# Shaping a minibinder for a Bacteroidota hydrolase domain

The target is a 3-keto-disaccharide hydrolase domain-containing protein from Bacteroidota. Its binding site consists mostly of loops and strands, with aromatic side chains lying among acidic and basic ones.

Target sequence: MKVKILLLVFAVITAGNLRAQKTPKVKYPANKVKSKDWKVLLDKDLTSWEVWTGVPHKSIKNLPEGYQQESNGENKQAVGLGDPFNLFTVRTDDNGEHVLHISGQTFGGLTSLKSYSNYHLTMLFKWGENKYEPRIDKQRDCGLLYHCHGEHGAFWNVWKSCLEFQIQERDFGDLFTLAGTKAKVRVNEQKRWDPTSDRIQKNGKRSFDAESPHGQWTRVDLYVIGDKAIHVTNGVVVLALTDGTSKDGDKLVAGQIQIQSEGAECYAKDICIRPITKFPKRILKAAAL

Starting binder, 63 residues: MTKEEIKEILQEAVKDFGSMSKSELRDLAELAGLDEDDQQEVVFRWGFYQEEKAKEMLLSYIK

Co-folded model of the target and the binder:
């Protein structure tokens, strides 16, 4: 009976959403990080980034010049390097701060030019209003990809082999492993991250719905040291992983960062990164690594 | 759950397939007996213009 499954899943989702809407107010950090170790990754011209534009949805009529459709009019090839649809643009907010606008119009990845190792990345994230095919009827979706390696478009012609800090309405902080990348996550029977569990899977759900209400900023913190990573949403450790492994079977040590365009309009700001040699004490204790 | 109960759940779920979440789809794919790799494959086929193939994959494991 679908009702039994839907009722169980809806009950879990509804309870999580009620807690997210009623979570304690999260004090956002200052707009800039006061340390010589921090690097601000967002500037007006996206000079630290390049865009890979995936396969355009068939609803898009203004295809780039020279784009080769299939004989039946379908699109199967990525557009490639470049952003002909302006999926990723930088705006200036009322405080004079740079804000990344992600249109969501089609699938793409804003990819860091540099590869990073052993770092703390932080950003503020907010959903917009627009949704696009094929995801008009789906939860708003984005993602923070890290340990990105190998070729552009290795995953569904749009993203690299990587680990994903999932950014989806009500599922903020889940782990996905893309294009042959692997990891280990301890999970309970509901597949939520549980560091006390003996059950290990290569994907897992965040333990707690710490996402801010729609239209408000959610703080994202990602800690990466070698093949270990910790997902933090609004100051709550919601998932930790170990044994990150590349598509080629090697221990993950470094990789690029990608931010997704995946059908939903969204915004990001205060995207900053710093090197670390160890996880902060409170984060490490909460992650139980 | 019996195999017949699982079959009924899967057949009903695919009627509203487009409105599910990635998290719900992972749970459904596990219920269908798919391993972790195939669970992820169903989720991404569903999200990447291949919903009918995702349905076929999900239902093929209960035959």
């Amino acid at each position: 009976m679908k009702v039994k499954i839907l009722l169980l899943v809806f009950a879990v989702i509804t309870a999580g959403n009620l807690r997210a809407q009623k979570t304690p107010k999260v004090k956002y950090p200052a707009n800039k990080v006061k340390s010589k170790d921090w690097k601000v990754l967002l500037d007006k011209d996206l000079t630290s980034w390049e865009v890979w534009t995936g396969v355009p949805h068939k609803s898009i009529k203004n295809l780039p010049e020279g784009y080769q459709q299939e004989s039946n009019g379908e699109n199967k090839q990525a557009v490639g390097l470049g952003d002909p649809f302006n999926l990723f643009t930088v705006r200036t907010d009322d405080n004079g701060e740079h804000v990344l606008h992600i249109s969501g119009q089609t699938f793409g990845g804003l990819t860091s030019l540099k590869s990073y190792s052993n770092y703390h990345l932080t950003m503020l994230f907010k959903w917009g209003e627009n949704k696009y095919e094929p995801r008009i009827d789906k939860q708003r979706d984005c993602g923070l990809l890290y340990h990105c390696h190998g070729e552009h478009g290795a995953f569904w012609n749009v993203w690299k082999s990587c680990l994903e800090f999932q950014i989806q309405e009500r599922d903020f902080g889940d782990l996905f492993t893309l294009a042959g990348t692997k990891a280990k996550v301890r999970v309970n029977e509901q597949k939520r991250w549980d560091p006390t569990s003996d059950r290990i899977q290569k994907n897992g759900k965040r333990s707690f719905d710490a996402e801010s209400p729609h239209g408000q900023w959610t703080r994202v913190d990602l800690y990466v040291i070698g093949d270990k990573a910790i997902h933090v949403t609004n100051g709550v450790v919601v998932l930790a992983l170990t044994d990150g492994t590349s598509k080629d079977g090697d221990k993950l040590v470094a990789g690029q960062i990608q931010i997704q365009s995946e059908g939903a309009e969204c915004y990001a700001k205060d995207i900053c990164i710093r090197p670390i040699t160890k996880f902060p004490k409170r984060i490490l204790k909460a992650a139980a690594l | 759950m019996t195999k017949e109960e699982i079959k009924e759940i899967l057949q009903e779920a695919v009627k509203d397939f487009g409105s599910m979440s990635k998290s719900e789809l992972r749970d459904l794919a596990e219920l269908a007996g798919l391993d972790e790799d195939d669970q992820q494959e169903v989720v991404f086929r569903w999200g990447f213009y291949q919903e009918e193939k995702a349905k076929e994959m999900l239902l093929s494991y209960i035959k």

All structures and outcomes here are computed predictions, and none has been measured in an experiment. Each variant makes one change to the parent sequence, meaning the best binder so far.

## The central strands and the target's N-terminus

Problem: Would you expect Arg26Gln, in the binder's second helix, to loosen its hold on the target?

Solution: Yes, the predicted hold loosens. Arginine forms a salt bridge with target Asp174, hydrogen bonds to the backbone of target Leu175 and lies against target Phe176. Glutamine, shorter and neutral, keeps only the Phe176 contact, so the missing polar links probably explain the drop. Binder Lys22 also loses its salt bridge to target Glu262. Arg26 stays.

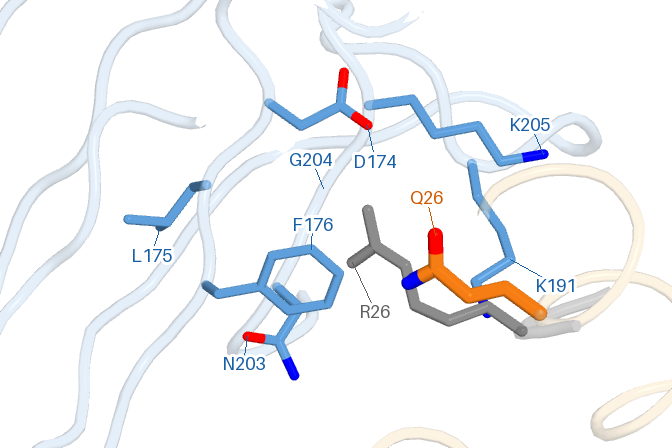
Arg26Gln near target Asp174, Leu175 and Phe176, with the old side chain in gray, the new one in orange and target residues in blue. These views use one predicted model apiece and draw its polar contacts as dashes; the discussion ignores those that don't recur across predictions.

Problem: I'm deciding whether to order Glu8Asp, a variant in the first helix. Does it bind better or worse than the parent sequence?

Solution: Neither, predicted binding is about the same. The change shortens the side chain while keeping its negative charge, and neither version makes lasting contact with the target. The parent sequence keeps Glu8.

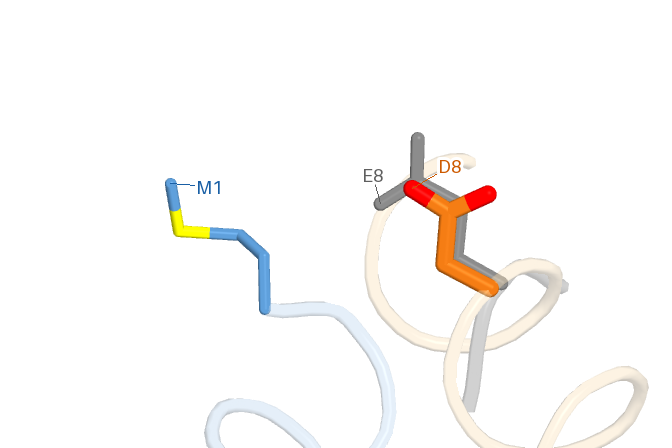
Glu8Asp shown with target Met1.

Problem: Would Gln40Asn, in the third helix, tighten or loosen the grip on the target?

Solution: Loosen it, according to the prediction. Both amides hydrogen bond to the backbone of target Thr177, but only glutamine also rests against target Phe176. Its extra methylene seems to let one side chain do both jobs. Gln40 is retained.

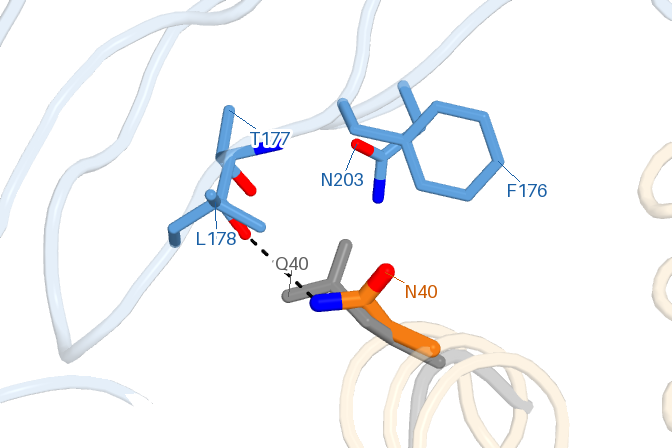
Gln40Asn beside target Phe176, Thr177, Leu178 and Asn203.

Problem: How does Ile9Phe, in the first helix, compare with the parent sequence?

Solution: It probably matches it in predicted binding. Isoleucine only grazes target Ile5, whereas the larger phenylalanine settles against target Leu6 and Leu7. The added hydrophobic contact brings no clear benefit, and the change is set aside.

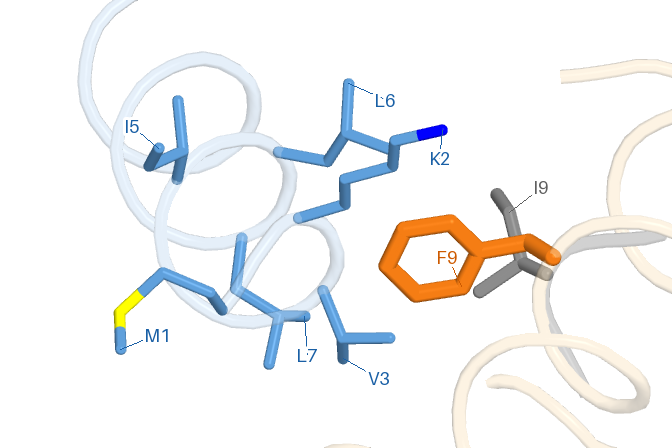
Ile9Phe with the target's N-terminal residues, including Ile5, Leu6 and Leu7.

## The loops and the edge of the site

Problem: Does Gly47Ser, at the end of the third helix, compromise recognition of the target?

Solution: No, predicted recognition improves. Glycine only brushes target Phe107, Pro134 and Arg135. Serine adds a small polar side chain and hydrogen bonds to target Arg135 and Glu262. Elsewhere, binder Ser23 trades a hydrogen bond to target Lys205 for a backbone bond to target Asp171, and binder Glu24 pairs with target Arg170, so the benefit may be spread across the interface. Ser47 enters the parent sequence.

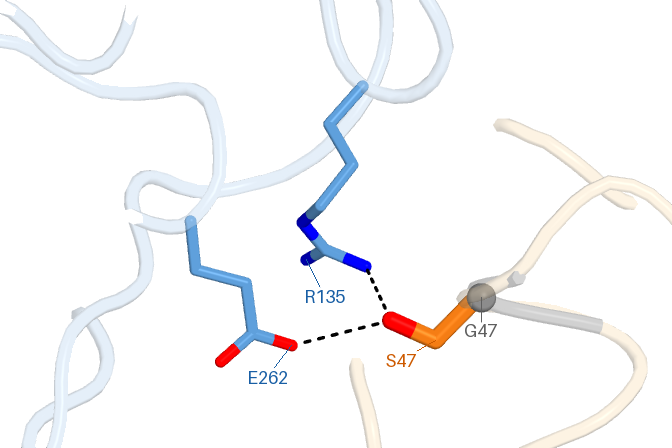
Gly47Ser beside target Arg135 and Glu262.

Problem: Would the Ile9Val variant bind less well than the parent sequence?

Solution: No, it is expected to bind about as well. In the updated parent sequence, Ile9 touches target Leu6 and Val9, while the smaller valine finds no consistent partner. With both larger and smaller side chains tolerated, this first-helix contact appears to contribute little. Ile9 remains.

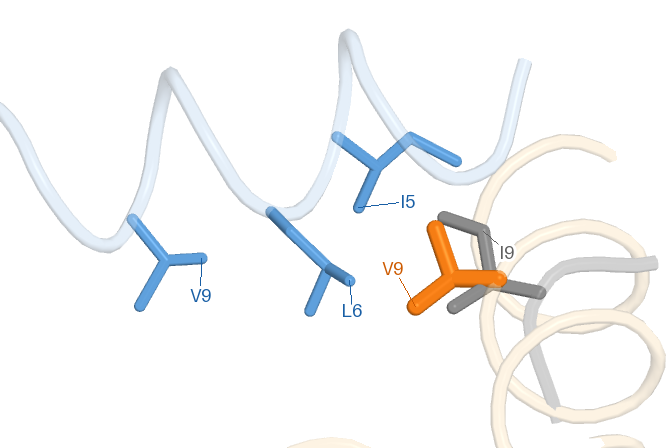
Ile9Val shown with target Ile5, Leu6 and Val9.

Problem: Would you expect Gly18Asn, in the loop between the first two helices, to loosen the hold?

Solution: No, the modelled hold tightens. Glycine hardly reaches target Asp137 and Lys138. Asparagine nestles against both and hydrogen bonds to Asp137, a natural partner for an amide donor. That apparently outweighs the loss of the bond between binder Ser47 and target Glu262. Asn18 is carried forward.

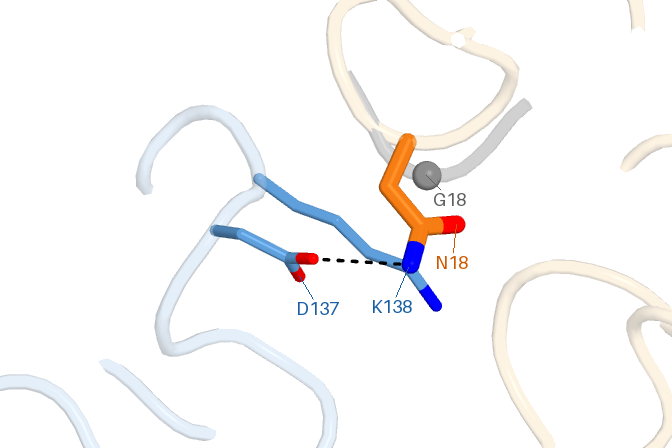
Gly18Asn beside target Asp137 and Lys138.

Problem: Suppose I'm considering an order for Arg45Tyr, a third-helix variant. Does it bind better or worse than the parent sequence?

Solution: Better; predicted binding improves. Both side chains lie against target Trp156, and a neutral aromatic ring may suit that tryptophan better than a flexible, charged chain does. Binder Arg26 also gains a hydrogen bond to target Asn203, while binder Gln40 moves one from target Asn203 to Thr177. The contacts do not single out a cause. Tyr45 joins the parent sequence.

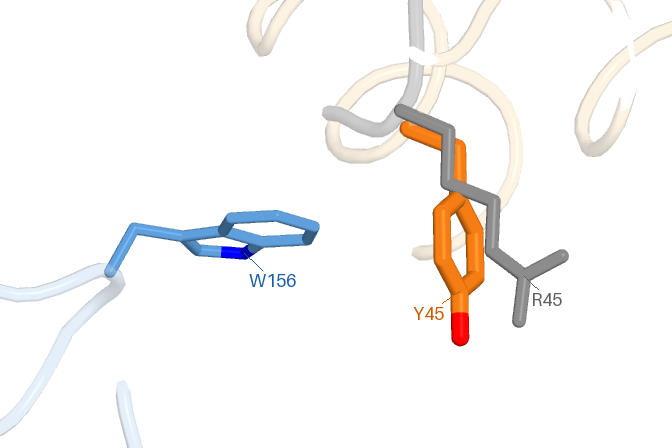
Arg45Tyr beside target Trp156.

## Around target Asp171 and Lys138

Problem: Would Ser23Gly, in the second helix, tighten or loosen the grip?

Solution: Likely neither, as the computed grip is about the same. Glycine gives up serine's packing against target Asp171 and Lys205 but preserves the backbone hydrogen bond to Asp171. The side chain therefore looks dispensable, though without a gain the parent sequence keeps Ser23.

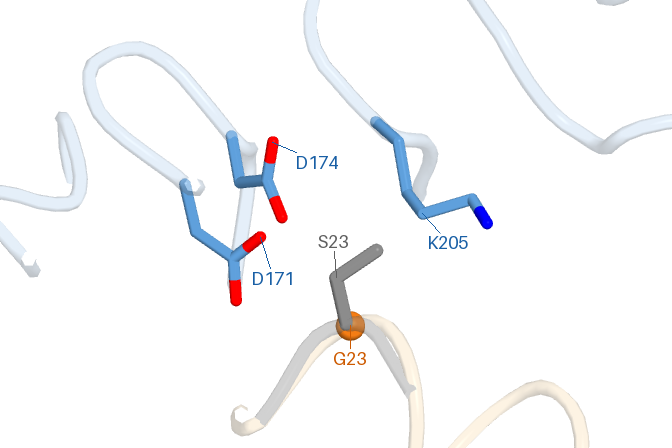
Ser23Gly with target Asp171, Asp174 and Lys205.

Problem: How does the loop change Asn18Gln measure up against the parent sequence?

Solution: It is predicted to underperform by a wide margin. Glutamine still touches target Asp137, but its hydrogen bond moves to target Lys138, and binder Trp46 loses its backbone bond to that lysine. The amide is the same, so length is the likely problem: asparagine seems to supply the reach glycine lacks without disturbing its neighbours. Asn18 stays.

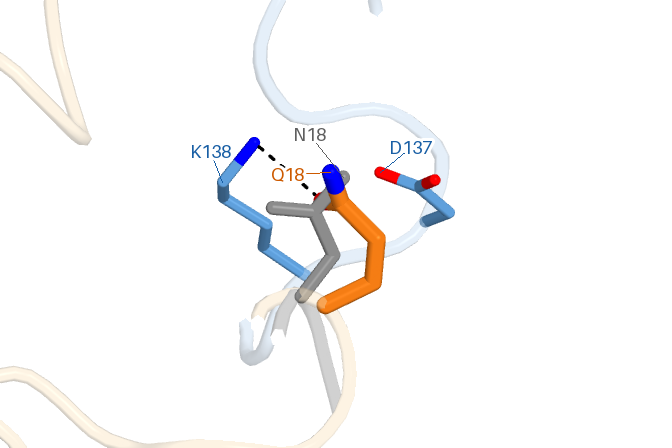
Asn18Gln beside target Asp137 and Lys138.

Problem: Does Trp46His, in the third helix, compromise recognition?

Solution: Yes, predicted recognition suffers. Tryptophan spans target Arg135 and Lys138, whose long side chains can lie along a broad ring. The smaller histidine touches only Lys138. Binder Asn18 also loses its contacts with target Asp137 and Lys138, suggesting that the two binder positions support each other on this loop. Trp46 is kept.

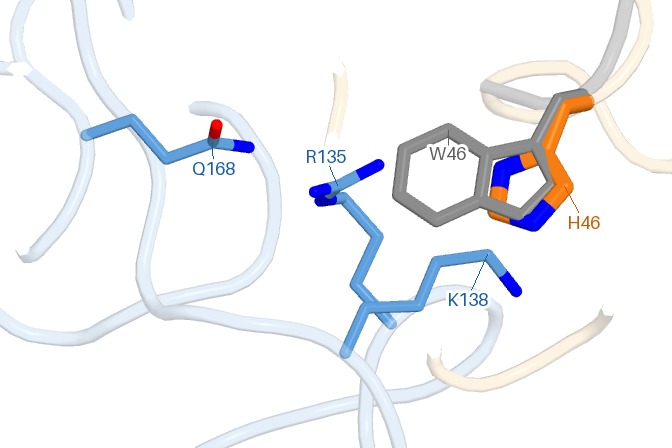
Trp46His with target Arg135, Lys138 and Gln168.

Problem: Would Tyr49Gly, in the loop after the third helix, bind less well than the parent sequence?

Solution: No, about as well in the prediction. Tyrosine leans on target His57 and Pro134, while glycine only skims target Pro134 and Lys138. Binder Ser47 regains hydrogen bonds to target Arg135 and Glu262, which may offset the missing ring and a few contacts lost elsewhere. Tyr49 remains.

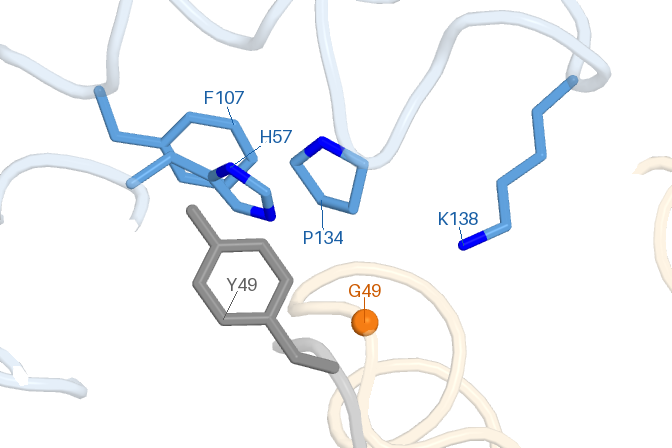
Tyr49Gly with target His57, Phe107, Pro134 and Lys138.

Problem: Would you expect Ser23Ala, in the second helix, to loosen the hold?

Solution: Yes, the predicted hold loosens greatly. Alanine touches target Lys205 but loses the backbone bond to target Asp171. The binder shifts position, and its Arg26 loses the salt bridge to target Asp174. The missing hydroxyl cannot be the whole explanation, since glycine is tolerated. Serine and glycine both keep the backbone bond, which may be what matters, though the contacts do not show why alanine upsets it. Ser23 stays.

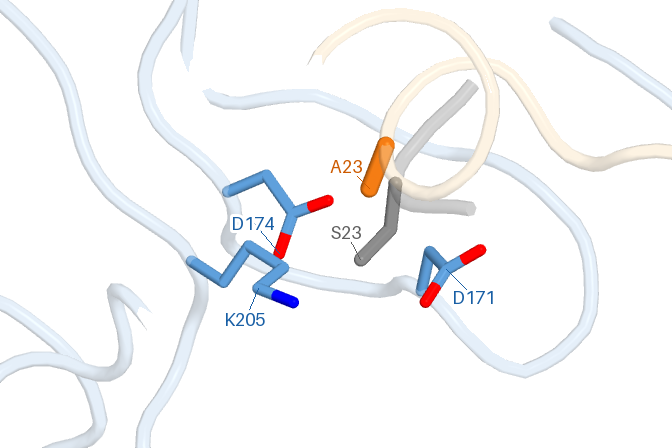
Ser23Ala with target Asp171, Asp174 and Lys205.

## The aromatic patch and its acidic neighbours

Problem: I'm weighing up Phe44Tyr, in the third helix. Does it bind better or worse than the parent sequence?

Solution: Much worse; predicted binding drops sharply. Phenylalanine sits among target Phe155, Trp156, Phe176 and Leu178. Tyrosine loses the Phe176 contact, perhaps because its hydroxyl is hard to accommodate in this hydrophobic cluster. Further away, binder Arg26 loses its salt bridge to target Asp174, and binder Glu36 its bond to the backbone of target Lys202. Phe44 is retained.

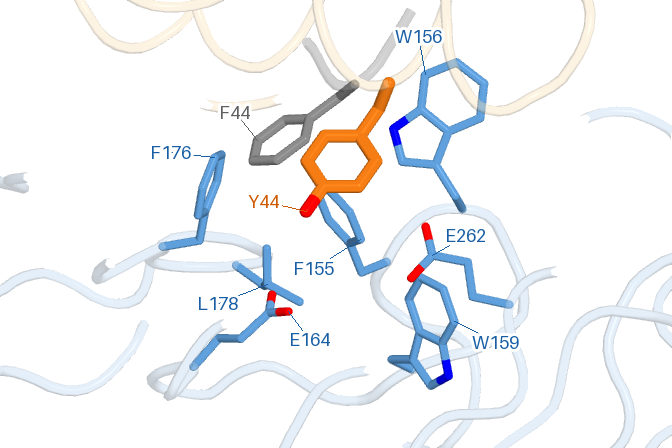
Phe44Tyr among target residues including Phe155, Trp156, Phe176 and Leu178.

Problem: Would Lys22Gln, in the second helix, tighten or loosen the grip?

Solution: Probably neither; the modelled grip is similar. Lysine forms salt bridges with target Asp141 and Glu262 but sits near the positive target Arg135. Glutamine hydrogen bonds to target Asp141 and Gln166 and keeps the packing against target Gln168 and Phe176. New bonds and relief from repulsion may balance the lost salt bridges. Lys22 stays.

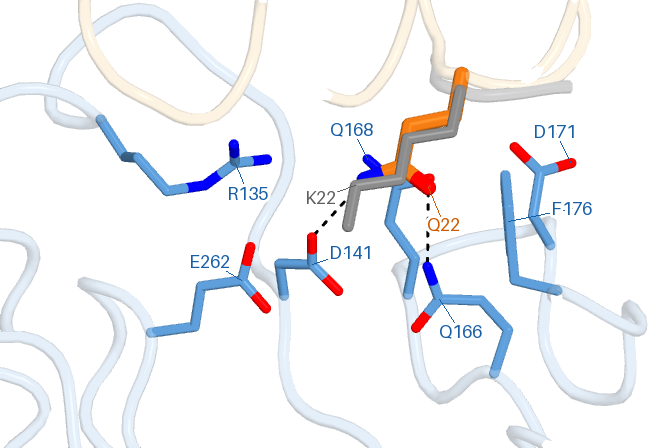
Lys22Gln among target residues including Arg135, Asp141, Gln166 and Glu262.

## The whole interface

The best design combines Gly47Ser, Gly18Asn and Arg45Tyr. It is predicted to bind far better than the starting binder, and its interface is modelled with confidence.

Final sequence: MTKEEIKEILQEAVKDFNSMSKSELRDLAELAGLDEDDQQEVVFYWSFYQEEKAKEMLLSYIK

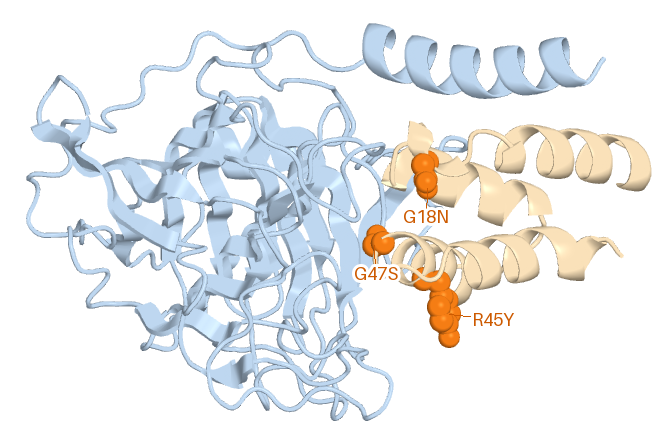
The final complex, with the target in pale blue, the binder in pale orange and the changed side chains Asn18, Tyr45 and Ser47 as orange spheres.

The predictions favor a binder that covers target Phe176 and its hydrophobic neighbours, with polar links of suitable length around them. At the centre, that means a plain phenyl ring at binder position 44, arginine at 26 to pair with target Asp174, and glutamine at 40 to reach both target Phe176 and Thr177.

On the surrounding loops, they favor asparagine at binder position 18 for target Asp137, a broad tryptophan at 46 for target Arg135 and Lys138, and tyrosine at 45 against target Trp156. Serine is preferred to glycine at binder position 47, although its hydrogen bonds do not persist in the final model.

Binder positions 8, 9, 22 and 49 tolerate the changes tried, and position 23 accepts serine or glycine. The predictions argue against glutamine at 26, asparagine at 40 and histidine at 46, and most strongly against glutamine at 18, alanine at 23 and tyrosine at 44. At this site, a single methylene or hydroxyl in one place can matter more than a whole ring in another.